# How two helices read a mixed acidic, polar and aromatic surface

The target is a DUF3168 domain-containing protein from Sphingobium, and its binding site sets a mixed chemical problem. One side is a helix with acidic side chains, which invites positive charge. Beside it lie loops with polar side chains and exposed backbone, then a patch where isoleucine, tyrosine, histidine and lysine sit close together. A binder has to satisfy charge, hydrogen bonding and nonpolar contact within one footprint. The binder here is a 94-residue minibinder that meets this surface with two helices.

Structures and changes in binding alike are computed predictions; none of them has been measured at the bench.

Target sequence: MSISLLVQHINALVKADPALAAINPGLVNYGIPSKLPAIYIDAVTLDTNNRTNMTFNLVYATNKMAVTEFDTAQAILEALQESHAIIASRLTPRAEPEDNVSSWLIPCIFYASKLNP

Starting binder sequence: SPNPPPGTRAGRRQARRAKLRPEVLYFIPATERELPAQRAARIVLRAQVAAASPARRSPEYRRLARELARLESSIRQDTRYLPHLKRKLRRLDQ

Folding the sequences together gives this model.
Amino acid sequence: MSISLLVQHINALVKADPALAAINPGLVNYGIPSKLPAIYIDAVTLDTNNRTNMTFNLVYATNKMAVTEFDTAQAILEALQESHAIIASRLTPRAEPEDNVSSWLIPCIFYASKLNP
Amino acid sequence: SPNPPPGTRAGRRQARRAKLRPEVLYFIPATERELPAQRAARIVLRAQVAAASPARRSPEYRRLARELARLESSIRQDTRYLPHLKRKLRRLDQ
């Protein structure tokens, strides 16, 4: 199991919706990009007691501080929930040190083994 | 009309849900069948590991122990996965 399979699957989900793809004109990758708004992957963990899945956060980061950014984050959550191989159930704000940056964090489980039945 | 135009956000969401539904309907019964079979196999494999345990350095013991570890992991995975799939199906039926 590799992080590249996770990145590939996340990009497939994001690219399937042009409004989400427009947030990241390049690839969705690990780590915050220099330009916002962005979707990125964070905190990848392989459970040593269960080597068949991977946990990660998908993060939506933006310079807009408006509550309407919640609608964008919800659309991202919906796309994740509409993959049979991803379990995502929460959308939480994350404090950022920068004054004009807000983030929305989606904790996820990725079942890579279910992509190749 | 209940069918949003295909080029809209609502139309693409409907297309994602239409793709998801047959996948969920496949994996729910597949997982429901697999879990009891995995649990029965675990009983047998645990007994085989126990019988081979006096020779812990043997290739047979090491092979059986690896097989048991993989089976335990698969059972934990499917035990967690099944209720998540059922929740996805409930959302699709809304």

In the starting model, helix 1 of the binder places Arg9, Arg12, Arg13 and Arg16 against the target's acidic Asp17, Glu78 and Glu82. The binder's Leu20 and Phe27 add nonpolar contact further along. Helix 2 covers the loops and the aromatic patch, chiefly through Gln77, Asp78, Tyr81 and Lys88. Each design below carries one substitution and is compared with the reference, meaning the best design up to that point.

## 1. Asp78Asn

The Asp78Asn variant's affinity for the target is estimated to be close to that of the reference, so the starting design remains the reference. Asp78 sits on helix 2 of the binder and forms a salt bridge with the target's Lys114. Asn78 has no charge but still hydrogen-bonds to Lys114, while the binder's Glu34 picks up a salt bridge with the same lysine. These replacement contacts probably offset the lost charge pair.

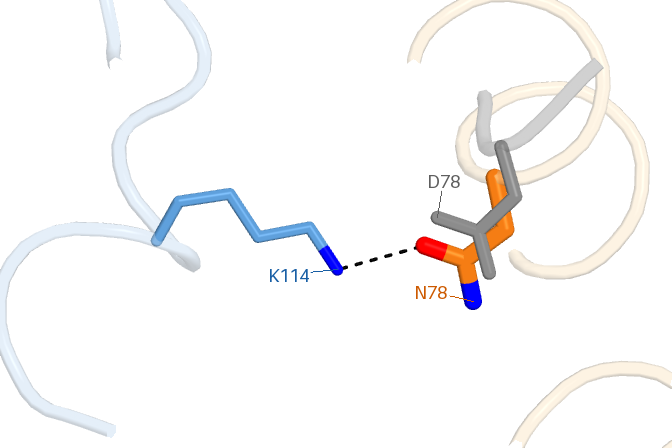
Asp78Asn with the target's Lys114; the old side chain is gray, the new one orange and the target blue. These views use one predicted model apiece and draw its polar contacts as dashes; the text follows the consensus of the predictions, so the two can differ.

## 2. Leu20Arg

Flagging Leu20Arg: probably far looser than the reference, which is kept. Leu20, on helix 1, lies against the target's Glu82, Ser83 and His84. With arginine there, the model settles on no placement it trusts, so the new contacts cannot be read. A likely reason is that a longer, charged side chain does not fit where a compact nonpolar one sat, even with an acidic residue nearby.

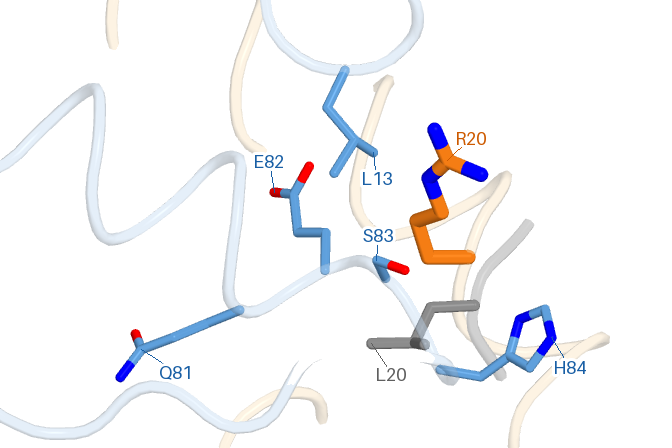
Leu20Arg with the target's Leu13, Gln81, Glu82, Ser83 and His84.

## 3. Gln77Gly

The complex formed by the target and the binder bearing Gln77Gly is likely far tighter than with the reference, and this design becomes the new reference. Gln77, on helix 2, makes side-chain hydrogen bonds to the backbone of the target's Thr52 and to Ser113, and rests on Thr52 and Tyr111. Gly77 gives all of that up and keeps one link, a hydrogen bond from its own backbone to Tyr111. Elsewhere, the binder's Arg80 now lies against the target's Ile109. The contact count alone would not forecast this gain; the small size of glycine may let the helix sit better here.

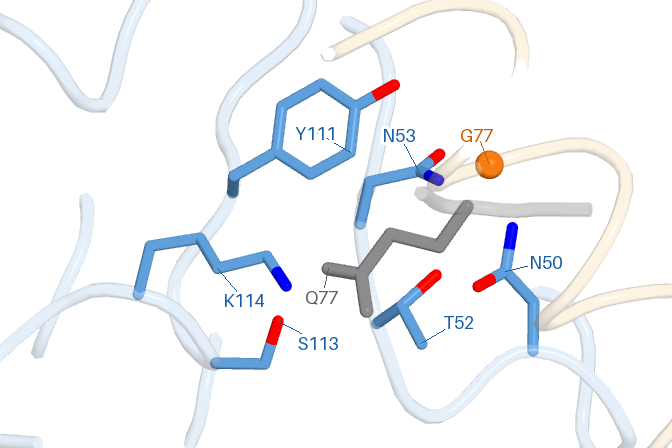
Gln77Gly with the target's Asn50, Thr52, Asn53, Tyr111, Ser113 and Lys114.

## 4. Asp78Asn, with Gly77 in place

The Asp78Asn variant's affinity is estimated to be close to that of the reference, now the Gly77 design, which stays in place. The exchange matches the one seen in the starting design: the binder's Asp78 gives up its salt bridge with the target's Lys114, Asn78 hydrogen-bonds to that lysine, and the binder's Glu34 supplies a salt bridge. The neighboring glycine does not appear to change how well this swap is tolerated.

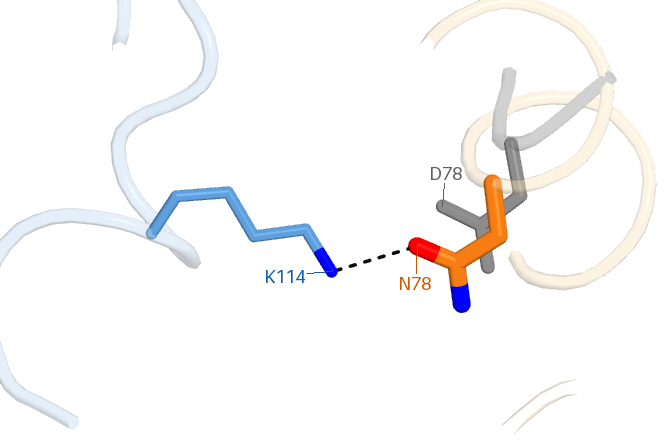
Asp78Asn in the Gly77 background, with the target's Lys114.

## 5. Leu85Arg

Flagging Leu85Arg: probably far looser than the reference, which is unchanged. Leu85 is on helix 2 and has only marginal contact with the target's His84. The arginine variant yields no reliable placement. So slight a contact does not explain so large a predicted loss. Leucine may matter more for nonpolar packing within the binder, though the interface contacts cannot show this.

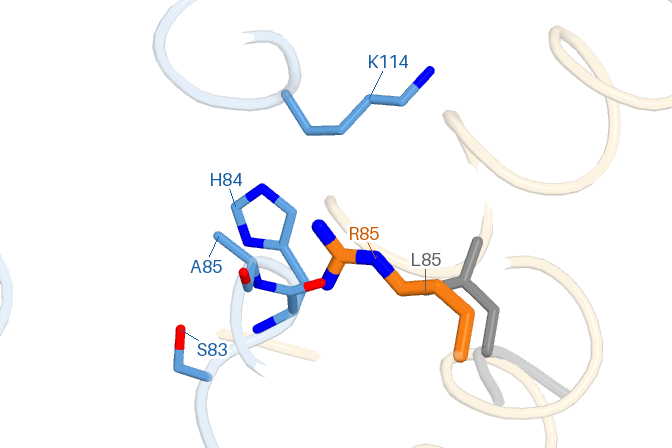
Leu85Arg laid onto the earlier design's pose, with the target's Ser83, His84, Ala85 and Lys114.

## 6. Ser74Asp

The complex formed by the target and the binder bearing Ser74Asp is likely tighter than with the reference, a plain gain, and the substitution is carried forward. Ser74, on helix 2, has only a glancing contact with the target's Thr52. Asp74 lies against Arg51 and Thr52 and forms a salt bridge with Arg51. The binder's Arg80 also gains contact with the target's Ile87. Opposite charge facing Arg51 is the probable source of the improvement.

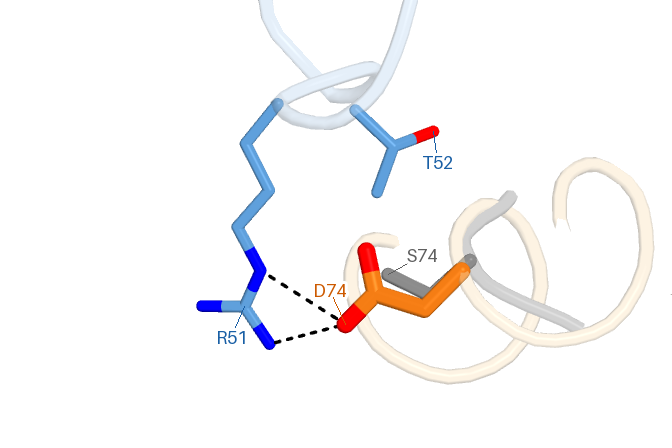
Ser74Asp with the target's Arg51 and Thr52.

## 7. Asp78Asn, with Asp74 and Gly77 in place

The Asp78Asn variant's affinity is estimated to be close to that of the reference, which now carries Asp74 and Gly77 and is retained. The contacts shift as before: a salt bridge between the binder's Asp78 and the target's Lys114 becomes a hydrogen bond from Asn78, and the binder's Glu34 pairs with Lys114. Across three backgrounds, either a charged or a neutral polar side chain appears to serve at this position.

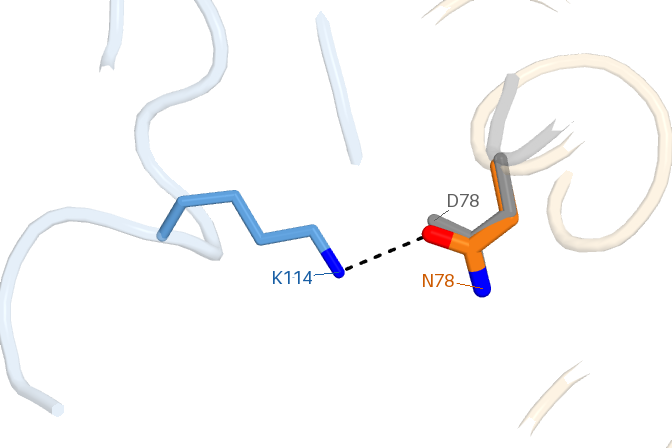
Asp78Asn in the Asp74 and Gly77 background, with the target's Lys114.

## 8. Tyr81Asp

Flagging Tyr81Asp: probably far looser than the reference, which stands. Tyr81, on helix 2, hydrogen-bonds through its side chain to the backbone of the target's His84 and rests against Tyr111 and Lys114. Asp81 gives no pose that can be trusted. Aspartate is small and has no aromatic ring, so it probably cannot replace tyrosine's broad contact, despite the lysine nearby.

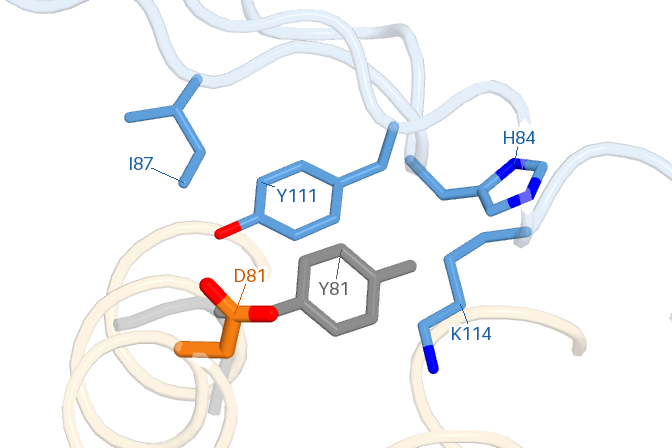
Tyr81Asp laid onto the earlier design's pose, with the target's His84, Ile87, Tyr111 and Lys114.

## 9. Leu85Pro

The complex formed by the target and the binder bearing Leu85Pro is likely far looser than with the reference, so Leu85 is kept. This residue only grazes the target's His84, and the proline variant has no dependable pose. Lost target contact again fails to account for the size of the effect. Proline fits poorly within a helix, so damage to helix 2 itself is a plausible cause.

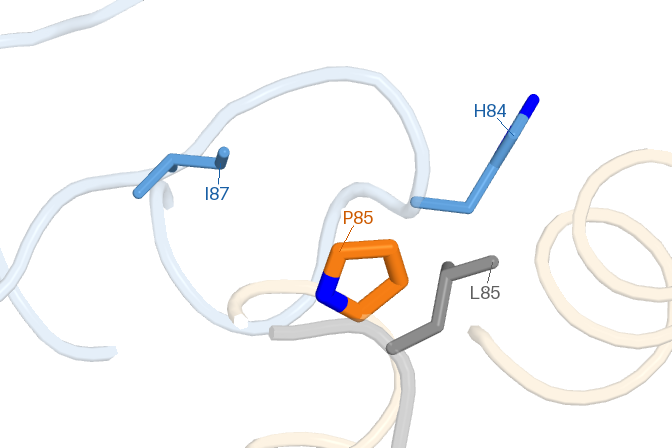
Leu85Pro laid onto the earlier design's pose, with the target's His84 and Ile87.

## 10. Leu20Phe

The Leu20Phe variant's affinity is estimated to be lower than that of the reference, which remains in place. Leu20 touches the target's Glu82, Ser83 and His84; Phe20 keeps the first two and reaches Leu13 instead of His84. The binder's Val24 gains contact with His84, and its Lys88 with Ser83. In exchange, Arg12 loses its contact with Pro18, Arg16 its salt bridge with Glu82, and Glu23 its hydrogen bond to His84. The added bulk probably disturbs these neighbors on helix 1.

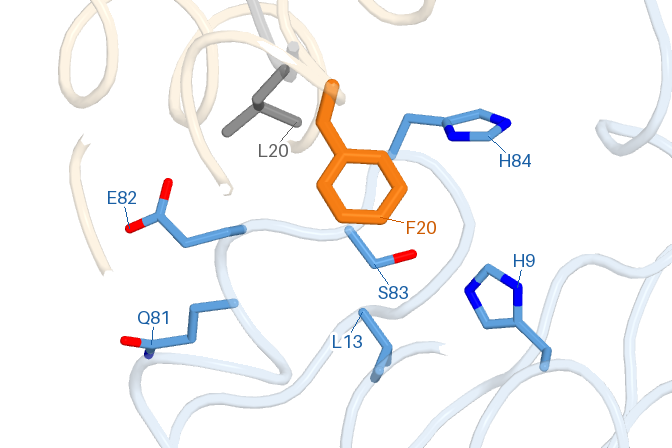
Leu20Phe with the target's His9, Leu13, Gln81, Glu82, Ser83 and His84.

## 11. Leu20Tyr

Flagging Leu20Tyr: probably far looser than the reference, which is not replaced. Where Leu20 meets the target's Glu82, Ser83 and His84, Tyr20 holds on to Glu82 alone. The binder's Arg12 also loses contact with Pro18, and Arg13 its salt bridge with Glu82. Like phenylalanine, tyrosine is probably too large for this spot.

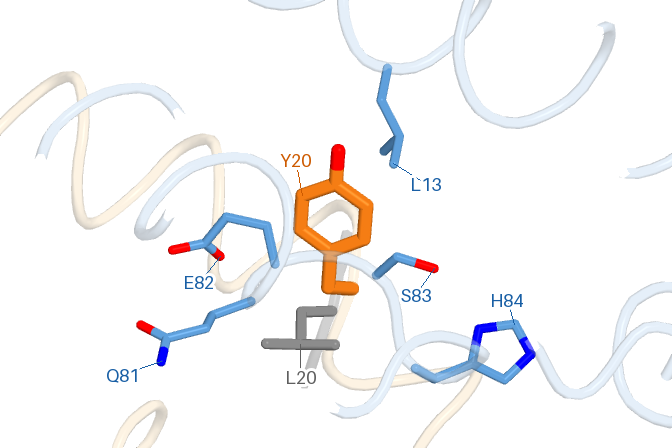
Leu20Tyr with the target's Leu13, Gln81, Glu82, Ser83 and His84.

## 12. Tyr81Trp

The complex formed by the target and the binder bearing Tyr81Trp is likely far looser than with the reference, and Tyr81 stays. Tyr81 combines a side-chain hydrogen bond to the backbone of the target's His84 with contact against Tyr111 and Lys114. Trp81 is aromatic too, yet the model finds no convincing pose for it. An aromatic ring alone therefore seems insufficient; tyrosine's size together with its hydroxyl may be what suits the site.

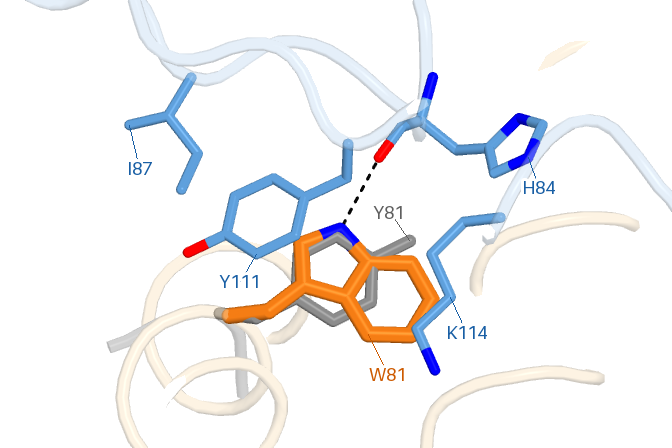
Tyr81Trp with the target's His84, Ile87, Tyr111 and Lys114.

## 13. Arg13Lys

The Arg13Lys variant's affinity is estimated to be close to that of the reference, which is left as it is. Arg13, on helix 1, forms a salt bridge with the target's Glu82. Lys13 keeps the positive charge but makes only faint contact with Glu78 and Glu82. Keeping that charge near two acidic residues may be enough here, even without a well-formed salt bridge.

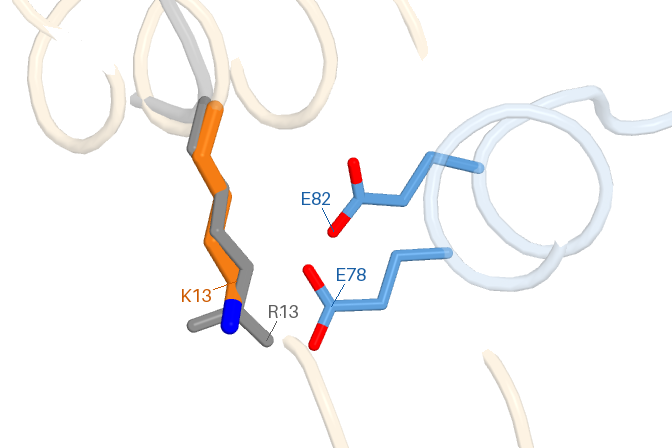
Arg13Lys with the target's Glu78 and Glu82.

## 14. Arg12Met

Flagging Arg12Met: probably indistinguishable from the reference, which holds its place. Arg12, on helix 1, rests on the target's Asp17 and Pro18 and forms a salt bridge with Asp17. Met12 loses the charge pair but still covers both residues. That retained contact probably makes up for the missing charge.

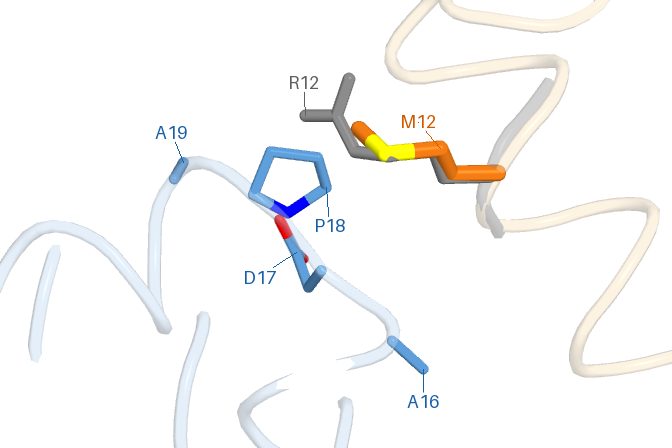
Arg12Met with the target's Ala16, Asp17, Pro18 and Ala19.

## 15. Ala47Gly

The complex formed by the target and the binder bearing Ala47Gly is likely no different from the reference, which is kept. Position 47, on helix 1, has no lasting contact with the target as either alanine or glycine. A small change away from the interface would be expected to matter little, and the prediction agrees.

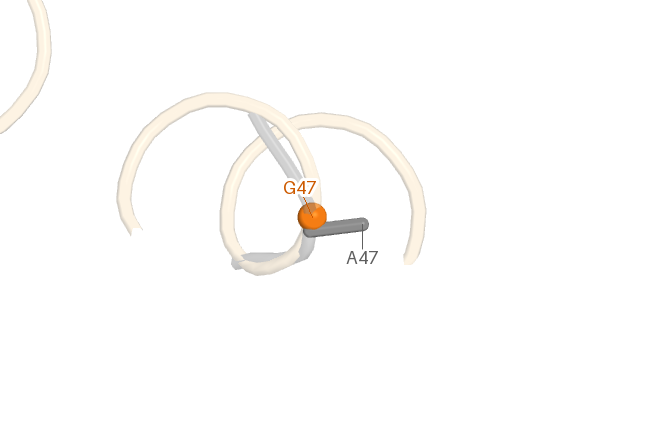
Ala47Gly, with no target residue close enough to be drawn.

## 16. Gly77Phe

The Gly77Phe variant's affinity is estimated to be lower than that of the reference, so Gly77 is retained. Phe77 keeps the backbone hydrogen bond to the target's Tyr111 and adds contact with Asn50, Asn53, Ile109 and Tyr111. The binder's Ala69 and Ser73 also reach Asn49, and Ser73 hydrogen-bonds to Asn50. But Arg70 loses its contact with Arg51, and Asp74 loses both its contact and its salt bridge there. A bulky side chain at 77 probably costs more in its surroundings than it gains.

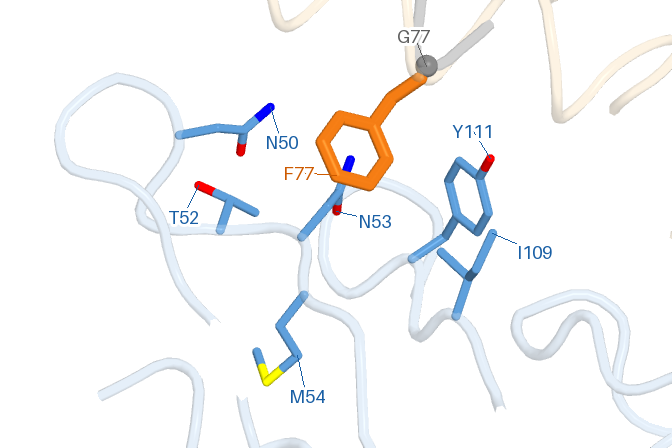
Gly77Phe with the target's Asn50, Thr52, Asn53, Met54, Ile109 and Tyr111.

## The overall best design

The best design carries Gln77Gly and Ser74Asp, and its predicted binding is far better than that of the starting design.

Final binder sequence: SPNPPPGTRAGRRQARRAKLRPEVLYFIPATERELPAQRAARIVLRAQVAAASPARRSPEYRRLARELARLESDIRGDTRYLPHLKRKLRRLDQ

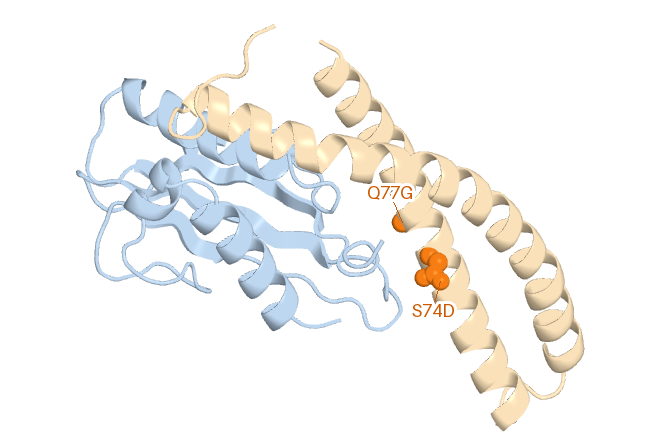
The whole final complex, with the target pale blue, the binder pale orange and the side chains that differ from the start shown as orange spheres.

## What this target wants from a binder

The predictions favor a positively charged helix 1 facing the target's Asp17, Glu78 and Glu82, but not every charge there is essential. Lysine serves about as well as arginine at 13, and methionine does at 12. Arg9 and Arg16 also form salt bridges with this acidic surface, though neither has been varied. At position 20 the predictions favor leucine: arginine, phenylalanine and tyrosine all lose, so large side chains are best avoided there.

On helix 2, position 81 calls for tyrosine, since neither a small acid nor a larger aromatic replaces it. Position 77 favors glycine over both glutamine and phenylalanine, even though each offers more side-chain contact. Position 74 benefits from a negative charge facing the target's Arg51, while position 78 accepts aspartate or asparagine opposite Lys114. Leu85 should be left alone: arginine and proline both fail there in the predictions, probably for reasons lying partly inside the binder.

The broader lesson is that more contact is not always better. The predictions favor charge placed opposite charge, and small or compact residues where bulk would disturb the neighbors.